The target is acylphosphatase from Campylobacterota.

Target sequence: MEWYRFIIFGKVQGVFYRKFVSQAMMKKHYKGYIQNLDDGTVEVVAEVFDDDFNTFMAILNEGSPSSLVEDIQYEIIDDAEFTTDGFEIRY

Starting minibinder sequence: MPLVRMAVPERDRRRMEAPLRAALARAEDAAAREGVRVEPLEPDARRGVATYRVGSVDGARRFAHFFRSFLSREERRKVRVTGRIR

All structures and binding effects described here were predicted by computation, and none was measured.

The first step, V57L in the binder's second helix, was predicted to be neutral. Valine had only grazed the target's Phe53, and the longer leucine rested against the ring. That closer hydrophobic contact brought no clear benefit, so the starting sequence remained the working design.

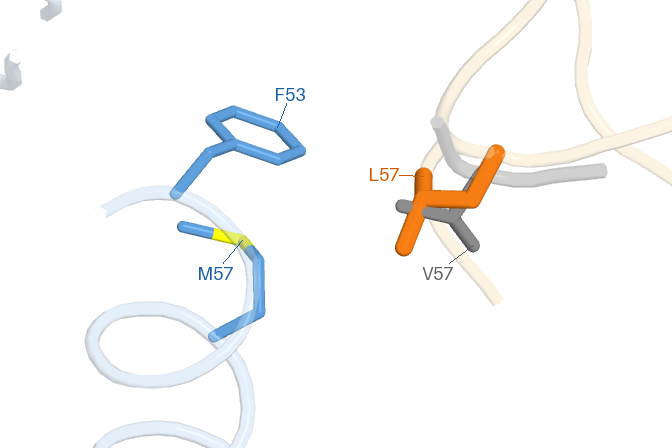
V57L beside target Phe53 and Met57, with the old side chain in gray, the new one in orange and target residues in blue. Dashes in these pictures mark polar contacts in a single prediction; the text goes by what most predictions agree on, which may be fewer bonds.

Step two, D58W/I85L, scored above the start. In helix 2, Asp58 had just brushed target Asn54, whereas tryptophan lay against target Asp50 and Phe53. In the binder's tail, Leu85 kept isoleucine's contacts with target Met57, Ile72 and Tyr74 and also reached Phe6. Binder Leu3 and Arg61 gained hydrogen bonds to target Tyr74 and Tyr4, respectively. Better burial of hydrophobic surface is a plausible cause, though neither mutation can be credited alone. Both were carried forward.

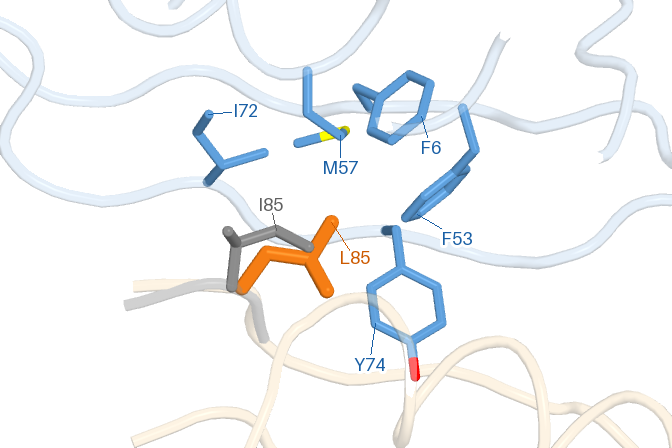
I85L among target Phe6, Phe53, Met57, Ile72 and Tyr74.

With A25R, predicted affinity stayed about the same. This position lies in helix 1, where neither alanine nor arginine made lasting contact with the target, and the mutation was dropped.

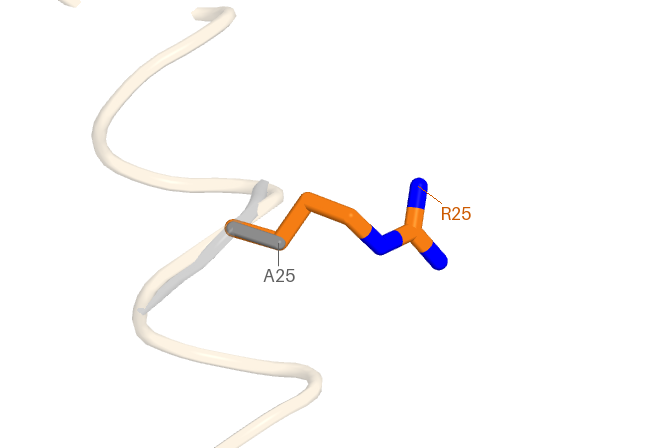
A25R, with no target residue near enough to be drawn.

Next came G83Y/L85I, which was much less likely to bind, by the model. No reliable bound arrangement emerged, leaving no new contacts to inspect. Gly83, in binder strand 4, had formed a backbone hydrogen bond with target Tyr74. Since isoleucine at 85 had been tolerated in the starting design, the likelier culprit was the tyrosine, whose ring may not fit where the two strands meet. Neither mutation was kept.

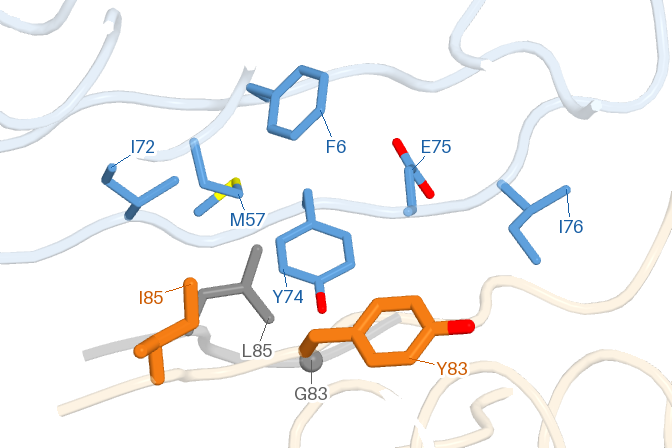
G83Y/L85I with target Phe6, Met57, Ile72, Tyr74, Glu75 and Ile76.

Step five, L20F/A25R, scored about level with the working design. Both positions are in helix 1, and neither engaged the target steadily before or after, so the added ring and charge apparently had nothing to act on. The pair was set aside.

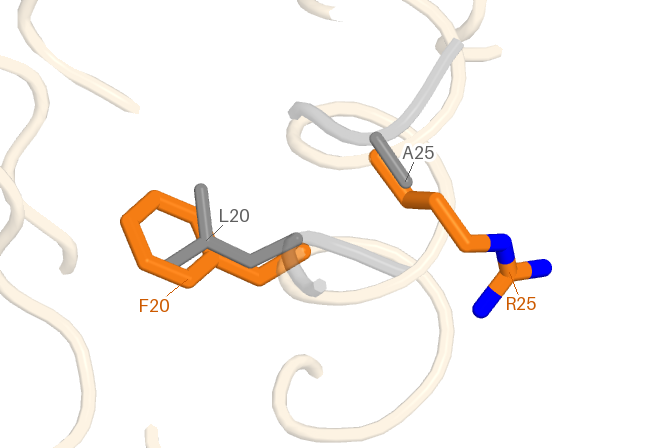
L20F/A25R, with no target residue within drawing distance.

R61E/R80A was computed to be unfavorable. Arg61, in helix 2, had formed a salt bridge with target Asp50, hydrogen-bonded to Tyr4 and the backbone of Val48, and leaned on Phe53. Glutamate still touched Phe53 but put a negative charge beside Asp50, and binder Trp58 lost its hold on both residues. In strand 4, alanine gave up Arg80's salt bridge to target Glu75. Each mutation removed a positive partner for an acidic residue, so either could have contributed, and both arginines stayed.

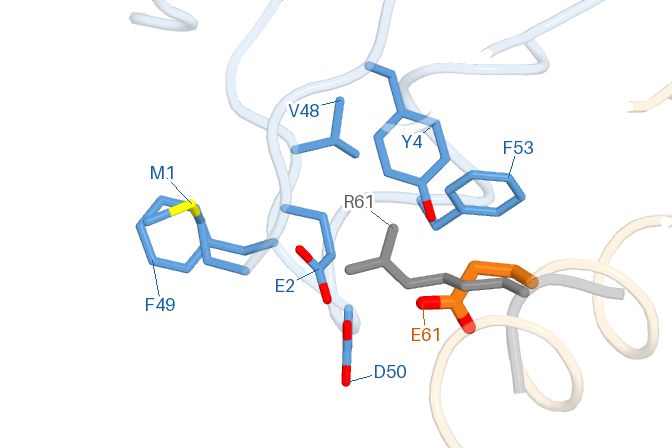
R61E near target Tyr4, Val48, Asp50 and Phe53.

In step seven, V57P increased predicted affinity greatly. Proline sat against target Phe53, as valine by then also did, and the only added contact was between binder Arg61 and target Glu2. That hardly explains so large a gain. One possibility is that proline, which restricts the backbone and often suits the beginning of a helix, steadied helix 2 in a useful position. Pro57 joined Trp58 and Leu85 in the working design.

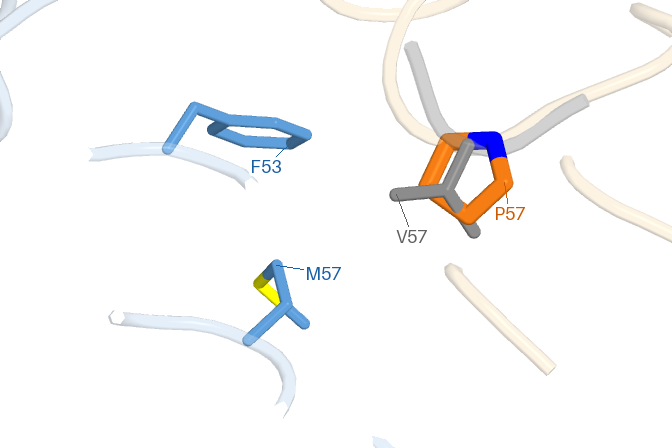
V57P next to target Phe53 and Met57.

R68P, further along the same helix, was predicted to be strongly deleterious. Arginine had made a salt bridge with target Glu2 and lain against Ile76, while proline made no persistent contact. Binder Arg61 and His65 picked up polar interactions with Glu2, evidently without making up the loss. A proline within a helix also lacks the amide hydrogen needed for helical bonding and may have distorted it. Arg68 was retained.

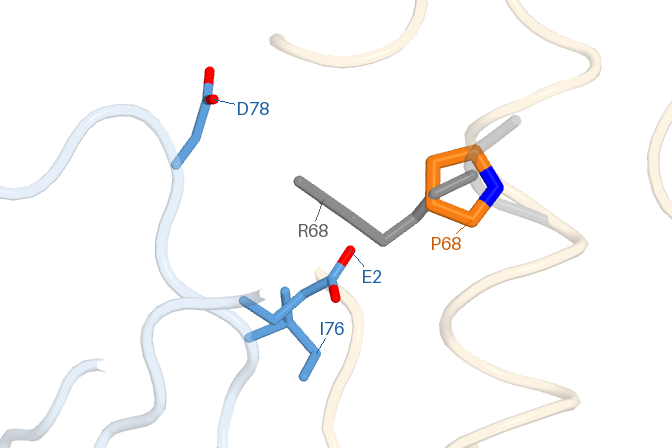
R68P with target Glu2, Ile76 and Asp78.

The ninth step, P57K/R68E, scored far below the working design and was discarded. The model could not place this variant on the target with confidence, so any explanation rests on the old contacts. Lysine would bring a charge to the hydrophobic contact with target Phe53, and glutamate would face target Glu2 with repulsion in place of a salt bridge. Their separate effects could not be told apart.

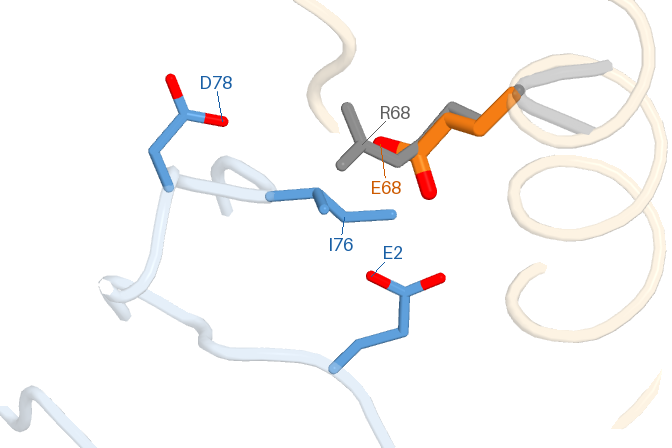
R68E near target Glu2, Ile76 and Asp78, with the variant laid onto the earlier design's pose.

Predicted affinity decreased sharply with P57F. Phenylalanine kept the contact with target Phe53 and even reached Tyr74, but other parts of the binder let go: Leu3 lost its hydrogen bond to target Tyr74, Trp58 came off Phe53, and Arg61 came off Glu2. The large ring seems to have won its own contact at the expense of the surrounding fit, and proline stayed.

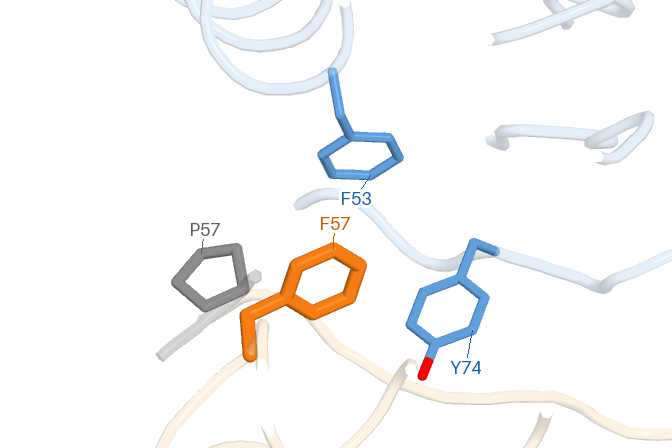
P57F alongside target Phe53 and Tyr74.

R84K, in strand 4, was computed to be neutral. Arginine had formed a salt bridge with target Asp71 and rested on Gln73, whereas lysine only skimmed the stretch from Asp71 to Tyr74. That particular salt bridge thus appeared dispensable, at least while a flexible, positive side chain remained. The working design kept its arginine.

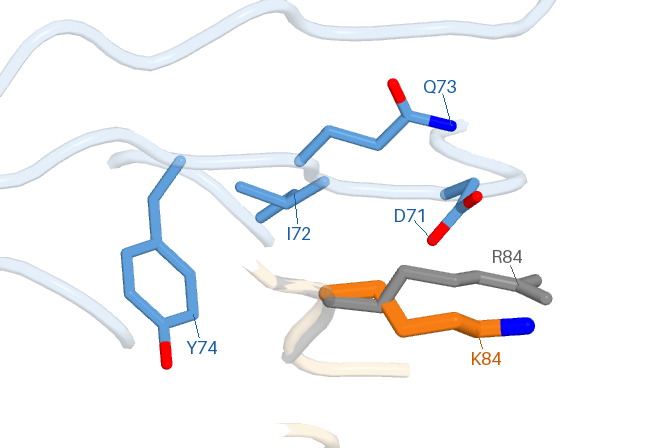
R84K across from target Asp71, Ile72, Gln73 and Tyr74.

Step twelve, L3F/R86K, made the design less likely to bind, by the model. In strand 1, phenylalanine preserved the hydrogen bond from the binder's backbone to target Tyr74. At the end of the tail, lysine kept Arg86's hydrogen bond to target Asn61 and its contact with Asp71, but no longer touched Val69 or bonded to its backbone. This points to the value of arginine's broad, forked tip, although a cost from the bulkier Phe3 cannot be excluded. Neither mutation was adopted.

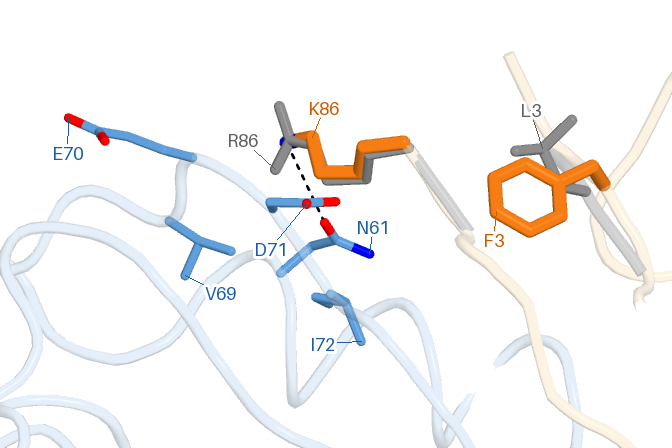
L3F/R86K with target Asn61, Val69, Glu70, Asp71 and Ile72.

R61K scored far below the working design. Lysine formed salt bridges with target Glu2 and Asp50 and still lay against Phe53, yet it lost all contact with Tyr4 and the hydrogen bond to the Val48 backbone. Positive charge alone was apparently not enough here. Arginine's flat guanidinium group can donate hydrogen bonds in several directions while covering an aromatic surface, which lysine imitates poorly. Arg61 remained.

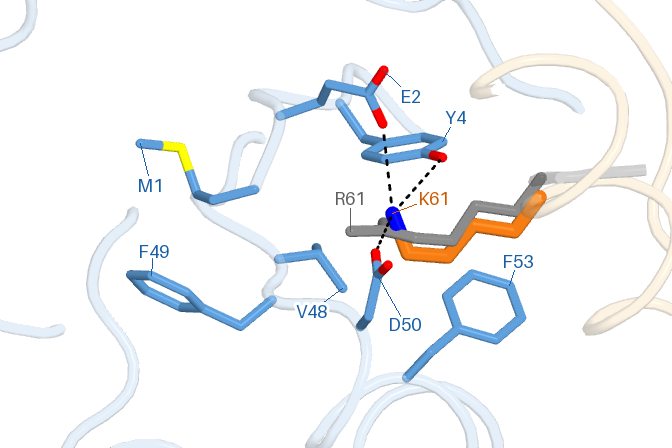
R61K among target Glu2, Tyr4, Val48, Asp50 and Phe53.

The combination R84K/L85R was computed to be highly unfavorable and was not kept. Leu85 had nestled among target Phe6, Met57, Ile72 and Tyr74. Arginine left that patch, lost the backbone hydrogen bond with Ile72 and merely grazed Asn61 and Asp71. Binder Lys84 had no lasting contact, and Pro57 and Trp58 both separated from target Phe53. Because R84K alone had been neutral, the damage most likely came from putting a charge into a hydrophobic site at 85.

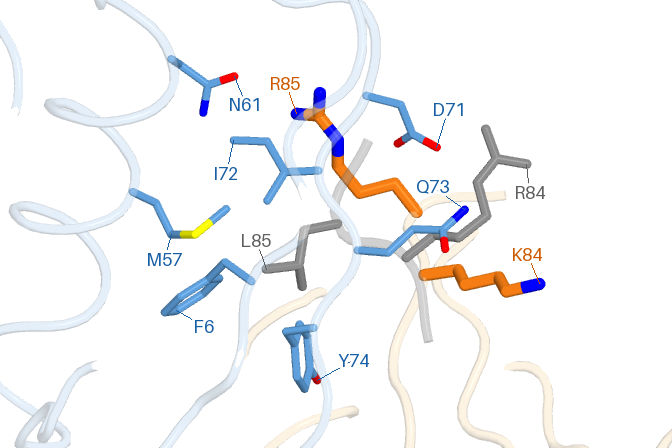
R84K/L85R with target Phe6, Met57, Asn61 and Asp71 through Tyr74.

In step fifteen, G83R was predicted to be severely deleterious. Glycine had paired with the backbone of target Tyr74, while the arginine variant yielded no trustworthy complex. Together with the earlier tyrosine variant, this suggests that the position has little room for a large side chain, or needs glycine's backbone freedom. Gly83 was left in place.

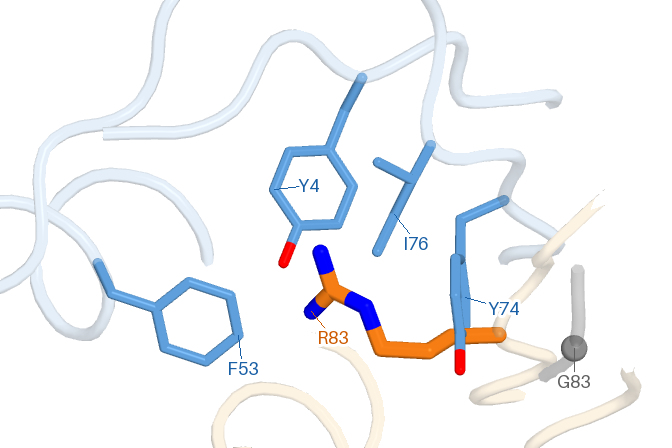
G83R near target Tyr4, Phe53, Tyr74 and Ile76, with the variant superimposed on the earlier design's pose.

R80F decreased predicted affinity. The salt bridge from this strand 4 position to target Glu75 gave way to a glancing touch from the ring. An uncharged aromatic group offers little to a carboxylate, which probably accounts for the decline, and the mutation was dropped.

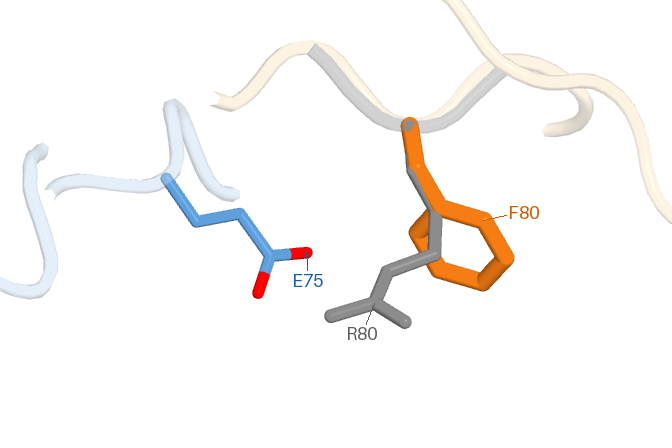
R80F beside target Glu75.

With R84H, the design was far less likely to bind, by the model. Histidine stayed against target Gln73 and replaced the salt bridge to Asp71 with a hydrogen bond. Elsewhere, binder Leu85 lost its packing against target Ile72, and Arg61 its contact with Glu2. Lysine had shed the same salt bridge harmlessly, so the cause may instead have been histidine's lack of a full positive charge, or its stiff ring disturbing the neighboring leucine. Arg84 was retained.

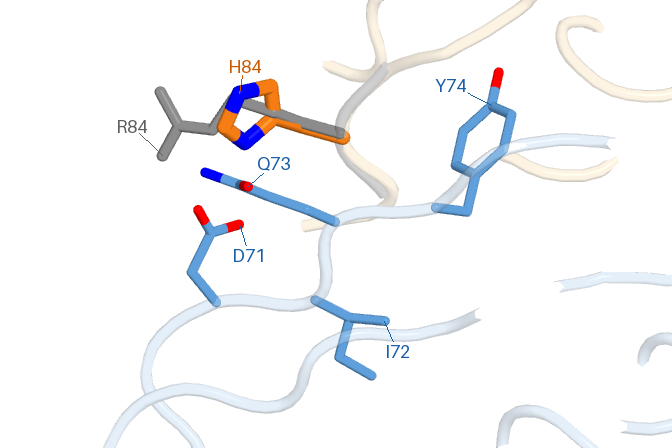
R84H opposite target Asp71, Ile72, Gln73 and Tyr74.

The best design overall was the working design from step seven, carrying V57P/D58W/I85L. It scored far above the start, and its interface was modelled with confidence.

Final sequence: MPLVRMAVPERDRRRMEAPLRAALARAEDAAAREGVRVEPLEPDARRGVATYRVGSPWGARRFAHFFRSFLSREERRKVRVTGRLR

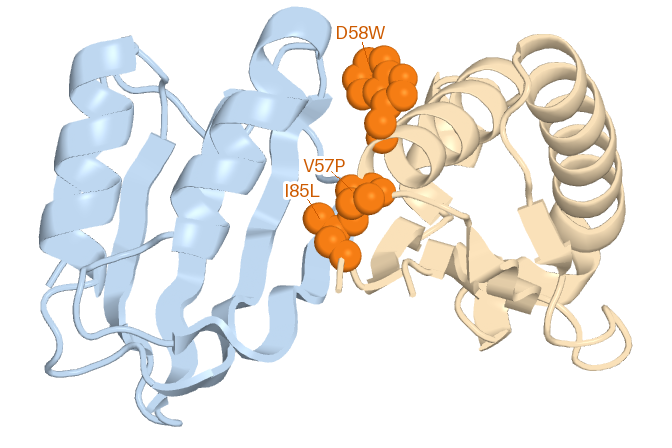
The whole final complex, with the target in pale blue, the binder in pale orange and the side chains that differ from the start as orange spheres.

Against this target, the predictions favor a binder whose backbone at Val81, Gly83 and Leu85 pairs with the target strand at Ile76, Tyr74 and Ile72. Along that segment, they favor glycine at 83 and a hydrophobic side chain at 85 to fill the patch around target Phe6 and Met57. On helix 2, they favor a compact proline at 57 against target Phe53, with tryptophan beside it at 58, although the benefit of Trp58 was seen only together with Leu85.

Around these hydrophobic contacts, the predictions favor positive side chains facing the target's acidic residues: binder Arg61 and Arg62 at Asp50, Arg68 at Glu2, Arg80 at Glu75, and Arg84 and Arg86 near Asp71. Arginine itself appears necessary at 61 and possibly at 86, whereas lysine can serve at 84. The changes to avoid are bulk at 83, an aromatic ring at 57 or 80, histidine at 84, charge at 85, proline at 68 and, probably, acidic residues at 61 or 68. The mutations tried in helix 1, away from the target, made no clear difference to predicted binding.